Fitting a minibinder to a thioesterase domain

The surface covered by the binder was a stretch of β-sheet and an adjoining loop on a thioesterase domain-containing protein from Acetobacteraceae. It offered a largely hydrophobic patch with positively charged arginines alongside. The binder was a helical miniprotein of 65 residues.

Target sequence: MALGTAEFDPVTAGWSEREAGGFTDLVGPLWARRDSEGWAYGLLAGPQHANVHGIVHGGMLMTLIDNALGLTVWEATGRQPAVTMQLNTQFIAAARPGDFIEARGEVLRVARSVVFVRGVLSVRGETVLAADGVWKVIRSSNQK

Starting binder sequence: MSRFDDFFNFDLDDDEFDEIVDAILDIYMDEGSGMTFDDLIQFLWAAPDNRISKEELKRIRERYR

A model of the two together, with the target as the first chain:
């Protein structure tokens, strides 16, 4: 008896599961992989991420890109904590359970108090969401 | 790949850029200024495009007291 179509396996494709806590435990696991273009992040979409029509919820896509851009900022600033100040998104195409959704971020400019970024979510190389945003750098109480 | 660099190629040095961004943030944080969040975001994005000089910042300060 043949089983169904082989499903994507992030581990075999070179992805590592991210250790996370809090909200990401509810939606995860989340994945990461480094290549020649930098860090990529990912989610293997399941039924729990979809709406009643079988399409991944827009809020889940926003959660994934928000996480990926935050990590992009964290790496670009030498691991300074930062929080989302503004996130703007365009929902371009649907994602479905079984899709591996890849996220990539790009820093546009690092300033002292904020970081300007953009990014995309893609499935098999096709863009499903585009985003841009501003992250606010968190400073210690000792800084002026 | 320099397409990103072409789009955000500024003449402002890093210190001048930081001062402009911080000044806009300070105006927004002043409860009496009247600057909305949408105004803040519009001005922040204008700074990377090299559209806000110190002279423009002075006009912004006058508008929002």
């Amino acid at each position: 008896m043949a089983l169904g179509t082989a499903e994507f396996d992030p581990v075999t494709a070179g992805w590592s599961e991210r250790e996370a806590g809090g909200f990401t435990d509810l939606v995860g696991p989340l994945w990461a992989r480094r290549d020649s273009e930098g860090w990529a992040y990912g989610l293997l979409a399941g039924p729990q991420h979809a709406n009643v029509h079988g399409i991944v919820h827009g809020g889940m896509l926003m959660t994934l890109i928000d996480n990926a851009l935050g990590l992009t900022v964290w790496e670009a600033t030498g691991r300074q904590p930062a929080v989302t100040m503004q996130l703007n998104t365009q929902f371009i195409a649907a994602a479905r359970p079984g899709d591996f959704i890849e996220a990539r971020g790009e820093v546009l400019r690092v300033a002292r108090s904020v970081v300007f970024v953009r990014g995309v979510l893609s499935v098999r190389g096709e863009t499903v969401l585009a985003a841009d945003g501003v992250w606010k750098v968190i400073r210690s109480s000792n800084q002026k | 790949m320099s397409r990103f660099d072409d789009f955000f190629n500024f003449d402002l040095d890093d210190d001048e850029f930081d001062e402009i961004v911080d000044a806009i943030l300070d105006i927004y944080m002043d409860e009496g200024s009247g600057m909305t969040f949408d105004d803040l975001i519009q001005f922040l994005w204008a700074a990377p495009d090299n559209r806000i000089s110190k002279e423009e910042l002075k006009r912004i300060r006058e508008r929002y007291r």

All structures and changes in binding described here were computed, and none was confirmed by measurement.

At the start, the binder's third helix lay across the sheet. Its W45 hydrogen-bonded to target Q86 and rested against target L108, F116, D132, G133 and V134. From the binder's second helix, D14 formed a salt bridge with target R109, while D18 and D22 paired with target R112. Each new design applied one or two swaps to the working design, meaning the best one found up to that point.

Design 1. The swaps were F4I and L44I. Binder F4, in the first helix, had no lasting contact with the target, while L44, in the third, leaned on target F116. The variant was predicted to be the weaker binder and was set aside. It could not be placed reliably on the target. Isoleucine branches close to the backbone and may have fitted poorly at 44, but losing F4 could also have disturbed the binder's fold.

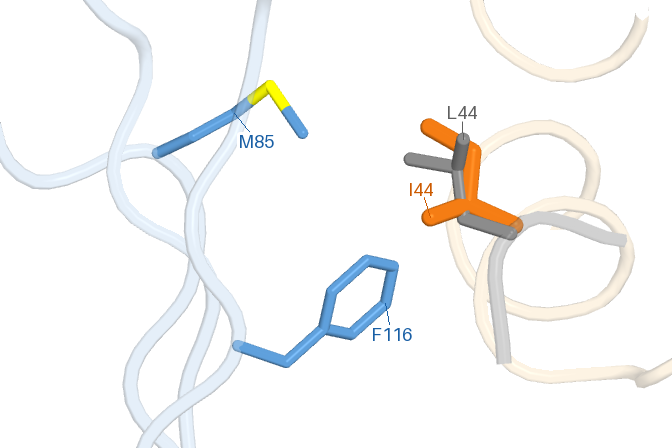
The L44I swap beside target M85 and F116, with the old side chain gray, the new one orange and target residues blue. Only one of the repeated predictions is pictured each time, with dashes for its possible hydrogen bonds; the text goes by what most predictions agree on, which may be fewer bonds.

Design 2. P48K replaced a third-helix proline that sat against target F116. As a result, predicted affinity rose sharply, and this became the working design. K48 kept the F116 contact, lay along target R109 and made a backbone hydrogen bond with it. Elsewhere, binder V21 met target A111 and binder N50 hydrogen-bonded to R109, while binder D14 lost its salt bridge and binder F17 left F116. Removing proline's rigid ring probably let the backbone settle against the target strand, with lysine's long hydrocarbon stem supplying the packing.

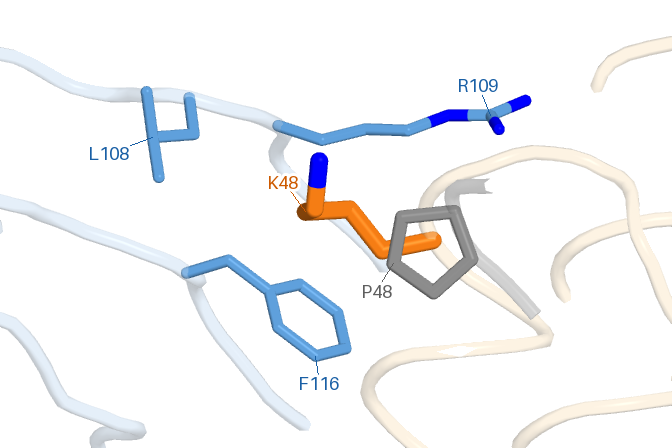
The P48K swap with target L108, R109 and F116.

Design 3. N50Y changed the binder's loop asparagine that hydrogen-bonded to target R109. This form was predicted to grip less tightly and was dropped. Y50 still made a hydrogen bond to R109 and also pressed against it, but binder V21 lost contact with target A111. The larger ring may have nudged the binder out of position, so that a local gain came at a cost elsewhere.

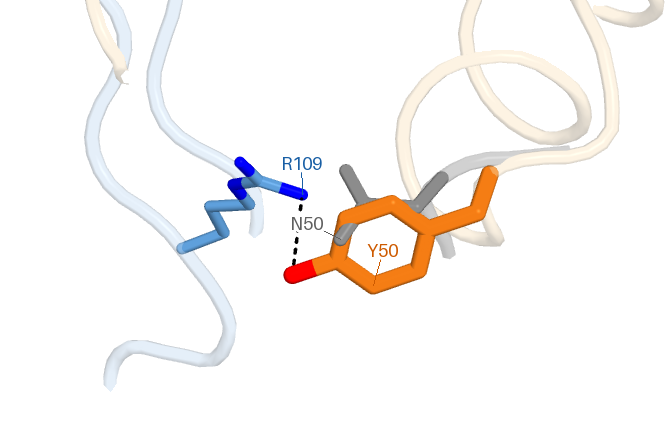
The N50Y swap beside target R109.

Design 4. D22Y replaced a second-helix aspartate that formed a salt bridge with target R112 and a hydrogen bond with target S113. The variant was computed to be a weaker binder than the working design. Y22 made neither interaction and only grazed S113. A small, negatively charged side chain probably suited this polar, positive loop better than a neutral ring did.

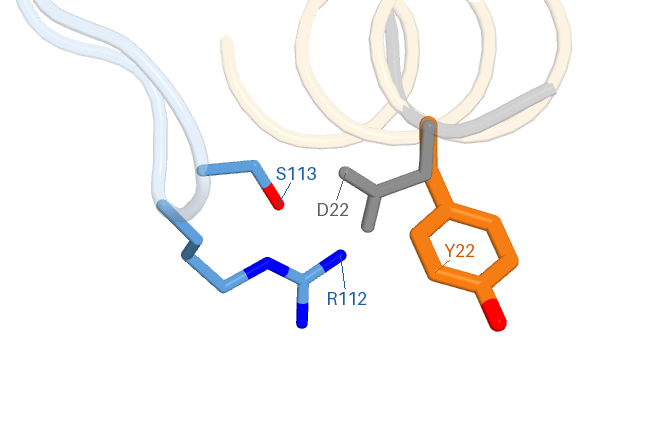
The D22Y swap with target R112 and S113.

Design 5. V21I enlarged a second-helix valine that touched target A111. Predicted affinity held, and the working design kept its valine. I21 reached target F116 as well as A111, so there seemed to be room for another carbon, although the added contact brought no clear benefit.

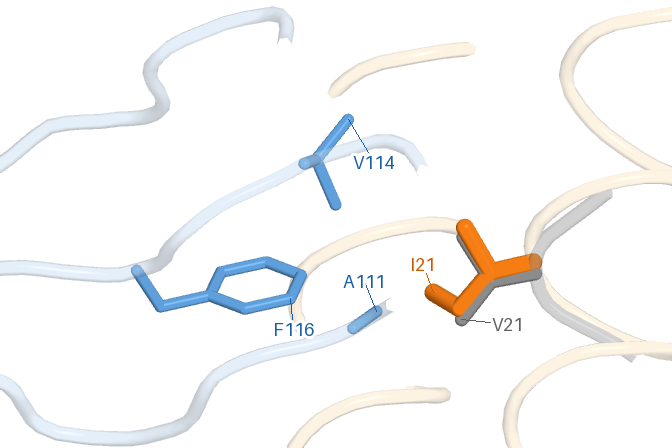
The V21I swap among target A111, V114 and F116.

Design 6. F37P removed a third-helix ring that rested on target M85. The proline form was expected to grip about as tightly, and it was not adopted. P37 made no persistent target contact, which suggested that the ring had contributed little. Proline may have been tolerated because it sat near the start of the helix, where it disrupts backbone hydrogen bonding least.

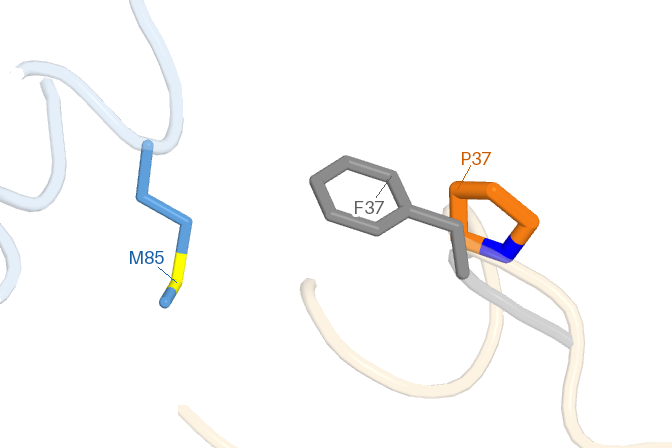
The F37P swap beside target M85.

Design 7. N50W put tryptophan in place of the loop asparagine bonded to target R109. This variant was predicted to be a much weaker binder. No dependable bound arrangement emerged, so its contacts could not be read. Taken with the tyrosine result, it suggested that bulky aromatic side chains fitted this loop position poorly.

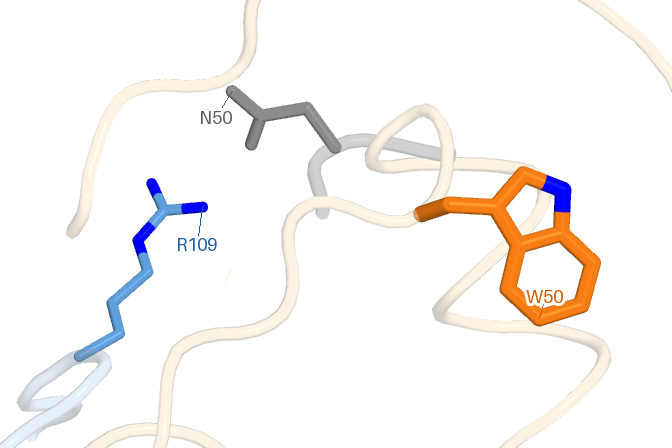
The N50W swap near target R109, with the variant superimposed on the earlier design's pose.

Design 8. L25V and I41S came together. Binder L25, in the second helix, brushed target M85, S113, V114 and K136, while I41, in the third, lay against target Q86. Modelled affinity stayed about level, and neither swap was kept. V25 rested on K136, S41 hydrogen-bonded to Q86, and binder F37 also reached Q86. These contacts may have offset the lost hydrophobic bulk, but the two effects could not be separated.

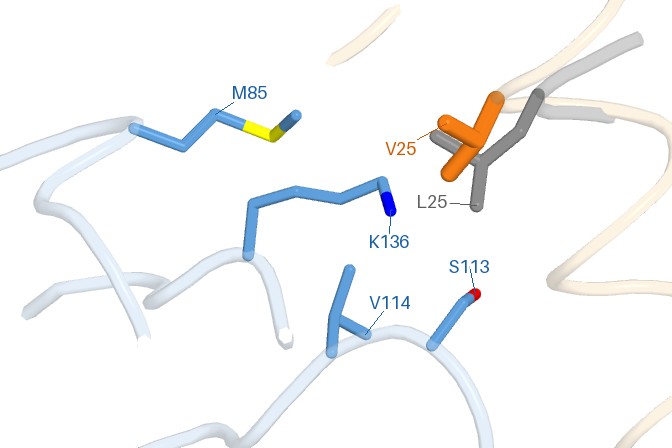
The L25V swap with target M85, S113, V114 and K136.

Design 9. F17D was paired with A47Y. Binder F17, in the second helix, covered target R109 and A111, whereas A47, in the third, only skimmed R109. This form was predicted to grip far less tightly. D17 formed a salt bridge with R109, and Y47 made a backbone hydrogen bond with R109 while contacting it and target F116. However, position 17 no longer covered A111, and binder D18 lost its salt bridge to target R112. Those losses plausibly outweighed the gains, though either swap could have been responsible.

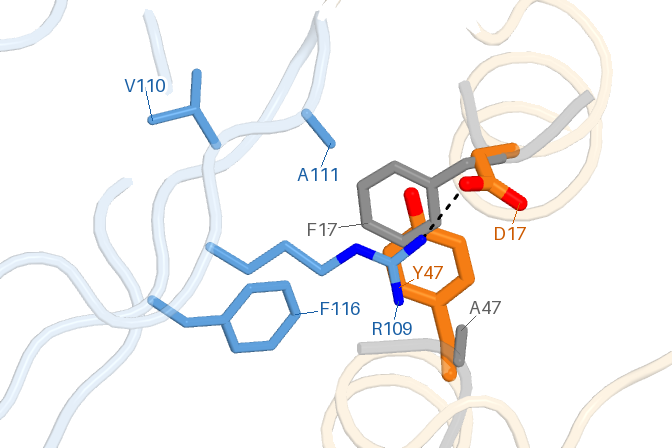
The F17D and A47Y swaps with target R109, V110, A111 and F116.

Design 10. V21A shortened the binder residue touching target A111, and L44W enlarged one that, in the working design, lay on target M85 and F116. The variant came out as much the weaker binder in the prediction, with no trustworthy placement on the target. Alanine may have left a gap, tryptophan may have crowded the sheet, or both may have happened.

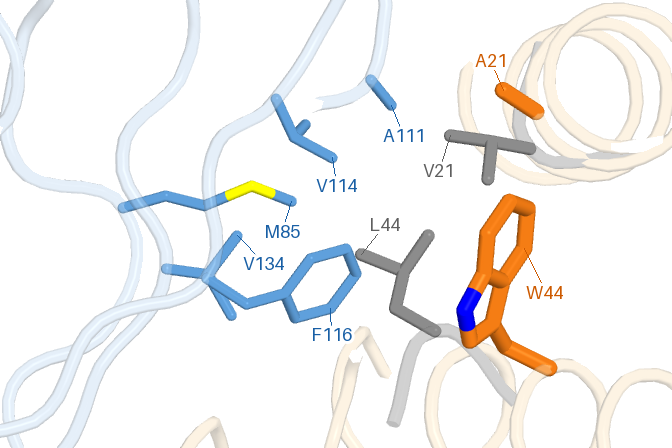
The L44W and V21A swaps near target M85, A111, V114, F116 and V134, with the variant overlaid on the earlier design's pose.

Design 11. L40V trimmed a third-helix leucine that pressed on target M85. Computed affinity was essentially unchanged, and leucine stayed. V40 only just reached M85, so close packing from this position appeared to be dispensable.

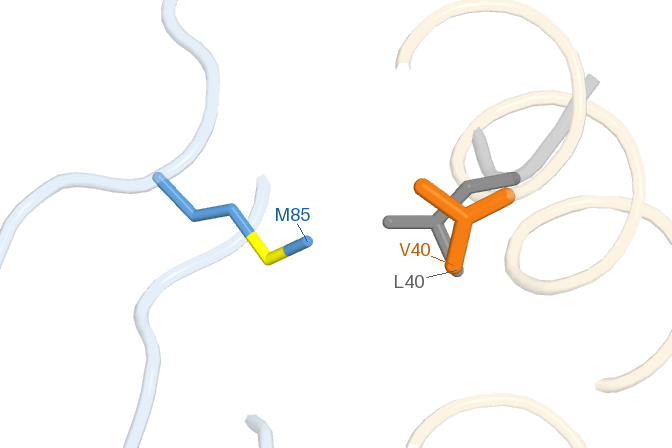
The L40V swap beside target M85.

Design 12. The swaps were M29E and I41M. Binder M29, in the second helix, had no stable target contact, and binder I41 lay against target Q86. The new form was predicted to grip more tightly and became the working design, carrying both swaps forward. M41 contacted target M85 as well as Q86, while E29 found no steady partner on the target. Methionine's longer, flexible chain may have fitted the sheet better, but neither swap was tried alone, and E29 could have helped through charge or helix stability.

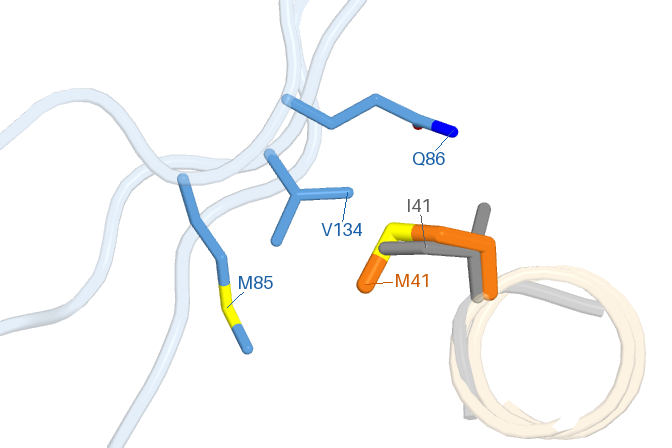
The I41M swap with target M85, Q86 and V134.

Design 13. D13S and D38Q removed negative charges from a binder loop and the third helix, at positions that did not consistently touch the target. The variant was predicted to be neither stronger nor weaker and was not retained. S13 and Q38 likewise stayed out of the interface, which probably explained why the charges mattered little.

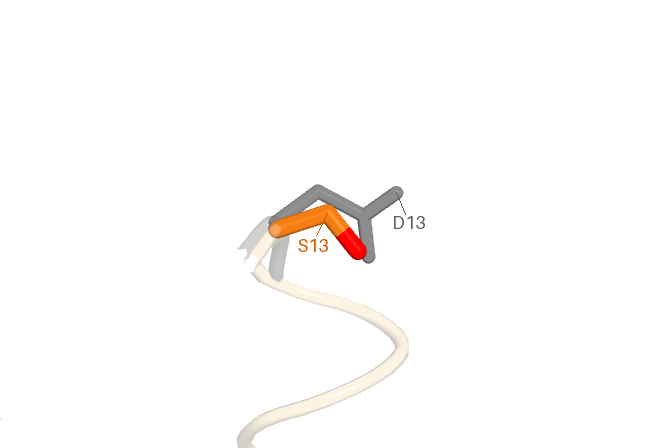
The D13S swap, with no target residue near enough to draw.

Design 14. N9L made a binder loop residue hydrophobic where the asparagine had no regular target contact. Expected affinity held steady, and the working design stood. L9 did not engage the target either, presumably because no hydrophobic partner lay within reach.

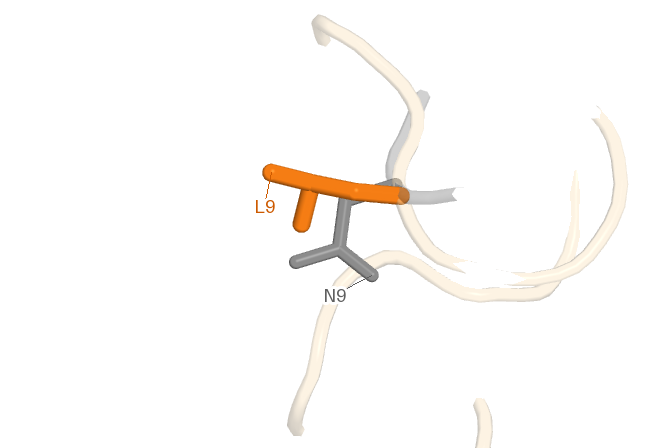
The N9L swap, with no target residue close enough to show.

Design 15. L25P and W45Y were made together. Binder L25 lightly touched target M85, S113, V114 and K136. Binder W45 hydrogen-bonded to target Q86 and spread over L108, F116, D132, G133 and V134. This form was modelled as gripping far less tightly, and its position on the target was uncertain. Tyrosine may have failed to reproduce tryptophan's broad packing and hydrogen bond, but a proline well inside the second helix could have been damaging by itself.

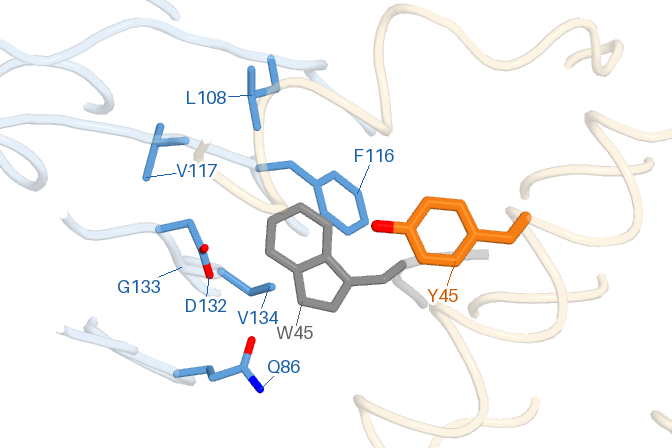
The W45Y swap near target Q86, L108, F116, V117, D132, G133 and V134, with the variant placed on the earlier design's pose.

Design 16. D6E lengthened a first-helix residue with no sustained target contact, and F37H altered the binder ring lying on target M85. The variant was predicted to bind about as well as the working design and was not kept. E6 remained outside the interface, and H37 made only glancing contact with M85. As with proline, position 37 seemed undemanding.

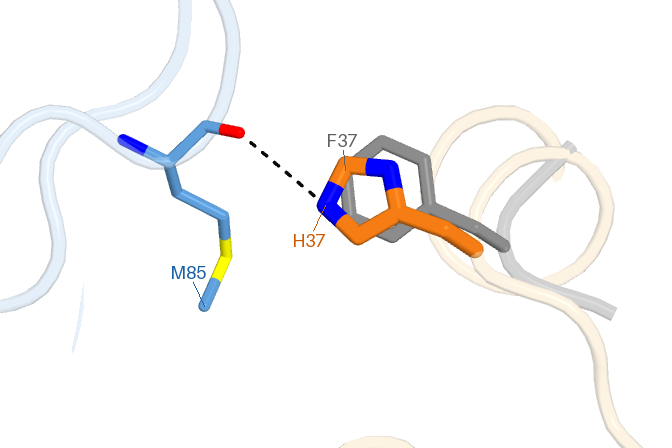
The F37H swap beside target M85.

Design 17. R51K exchanged one positive residue for another in a binder loop, where the arginine had no settled target contact. The swap left predicted affinity about where it was and was not carried forward. K51 also lacked a target partner, so the interface probably felt little difference.

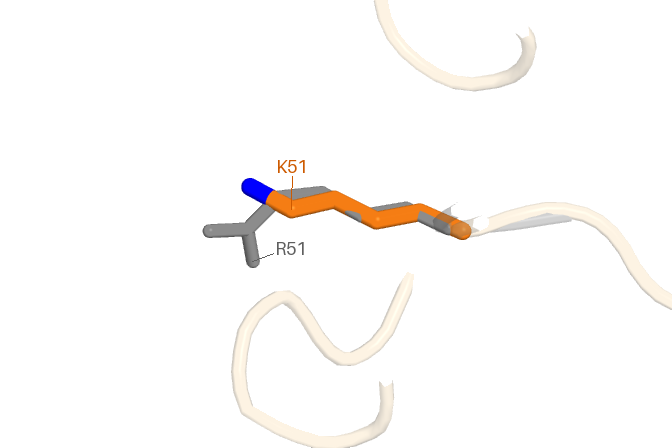
The R51K swap, with no target residue within drawing distance.

Design 18. R3K replaced a first-helix arginine that made no steady contact with the target. The lysine form was computed to grip about as tightly, and the working design was unchanged. K3 gained no contact, as seemed natural for a conservative swap away from the interface.

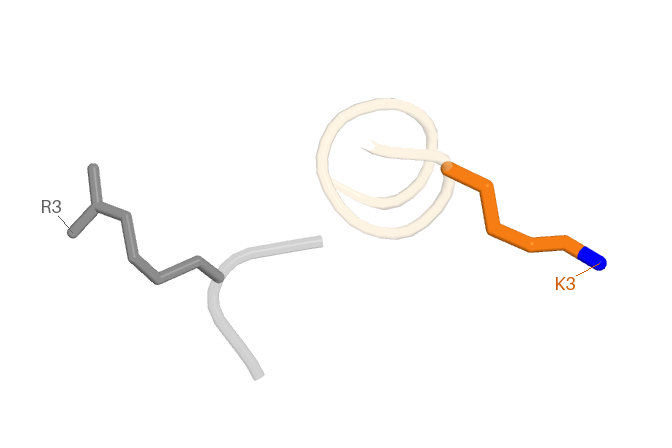
The R3K swap, with the old binder laid onto the new pose and no target residue near enough to draw.

The best design overall was design 12, which carried P48K, M29E and I41M. It was predicted to bind far better than the starting binder, and its interface was modelled with confidence.

Final binder sequence: MSRFDDFFNFDLDDDEFDEIVDAILDIYEDEGSGMTFDDLMQFLWAAKDNRISKEELKRIRERYR

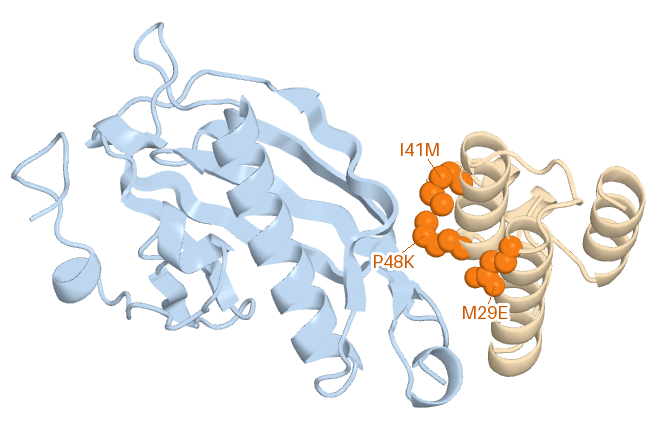
The whole final complex, with the target pale blue, the binder pale orange and side chains that differ from the start shown as orange spheres.

On the target's sheet, the predictions favored hydrophobic coverage from the binder's third helix. Binder W45 supplied a broad ring and a hydrogen bond to target Q86, binder L44 covered target F116, and binder M41 spanned target M85 and Q86, although these positions were only ever changed in paired swaps. The clearest single gain came from lysine in place of proline at binder position 48, where it finally lay against target L108, R109 and F116 and made a backbone hydrogen bond with R109.

Around the target's loop, the predictions favored keeping the binder's aromatic F17 over target R109 and A111, and valine or isoleucine at binder position 21. They also favored the binder's acidic D18 and D22 facing target R112, and its small, polar N50 beside R109. Binder positions 37 and 40 tolerated smaller side chains, and designs that changed only residues outside the interface made little difference.

The predictions argued against aromatic bulk at binder position 50 and against trading the acid at 22 for tyrosine. Less certainly, since the swaps came in pairs, they also disfavored a charge at 17, a large ring at 47, shrinking 21 or 45, reshaping 44, and proline inside the second helix. New contacts did not improve predicted binding by themselves, so each had to be weighed against what the rest of the interface lost.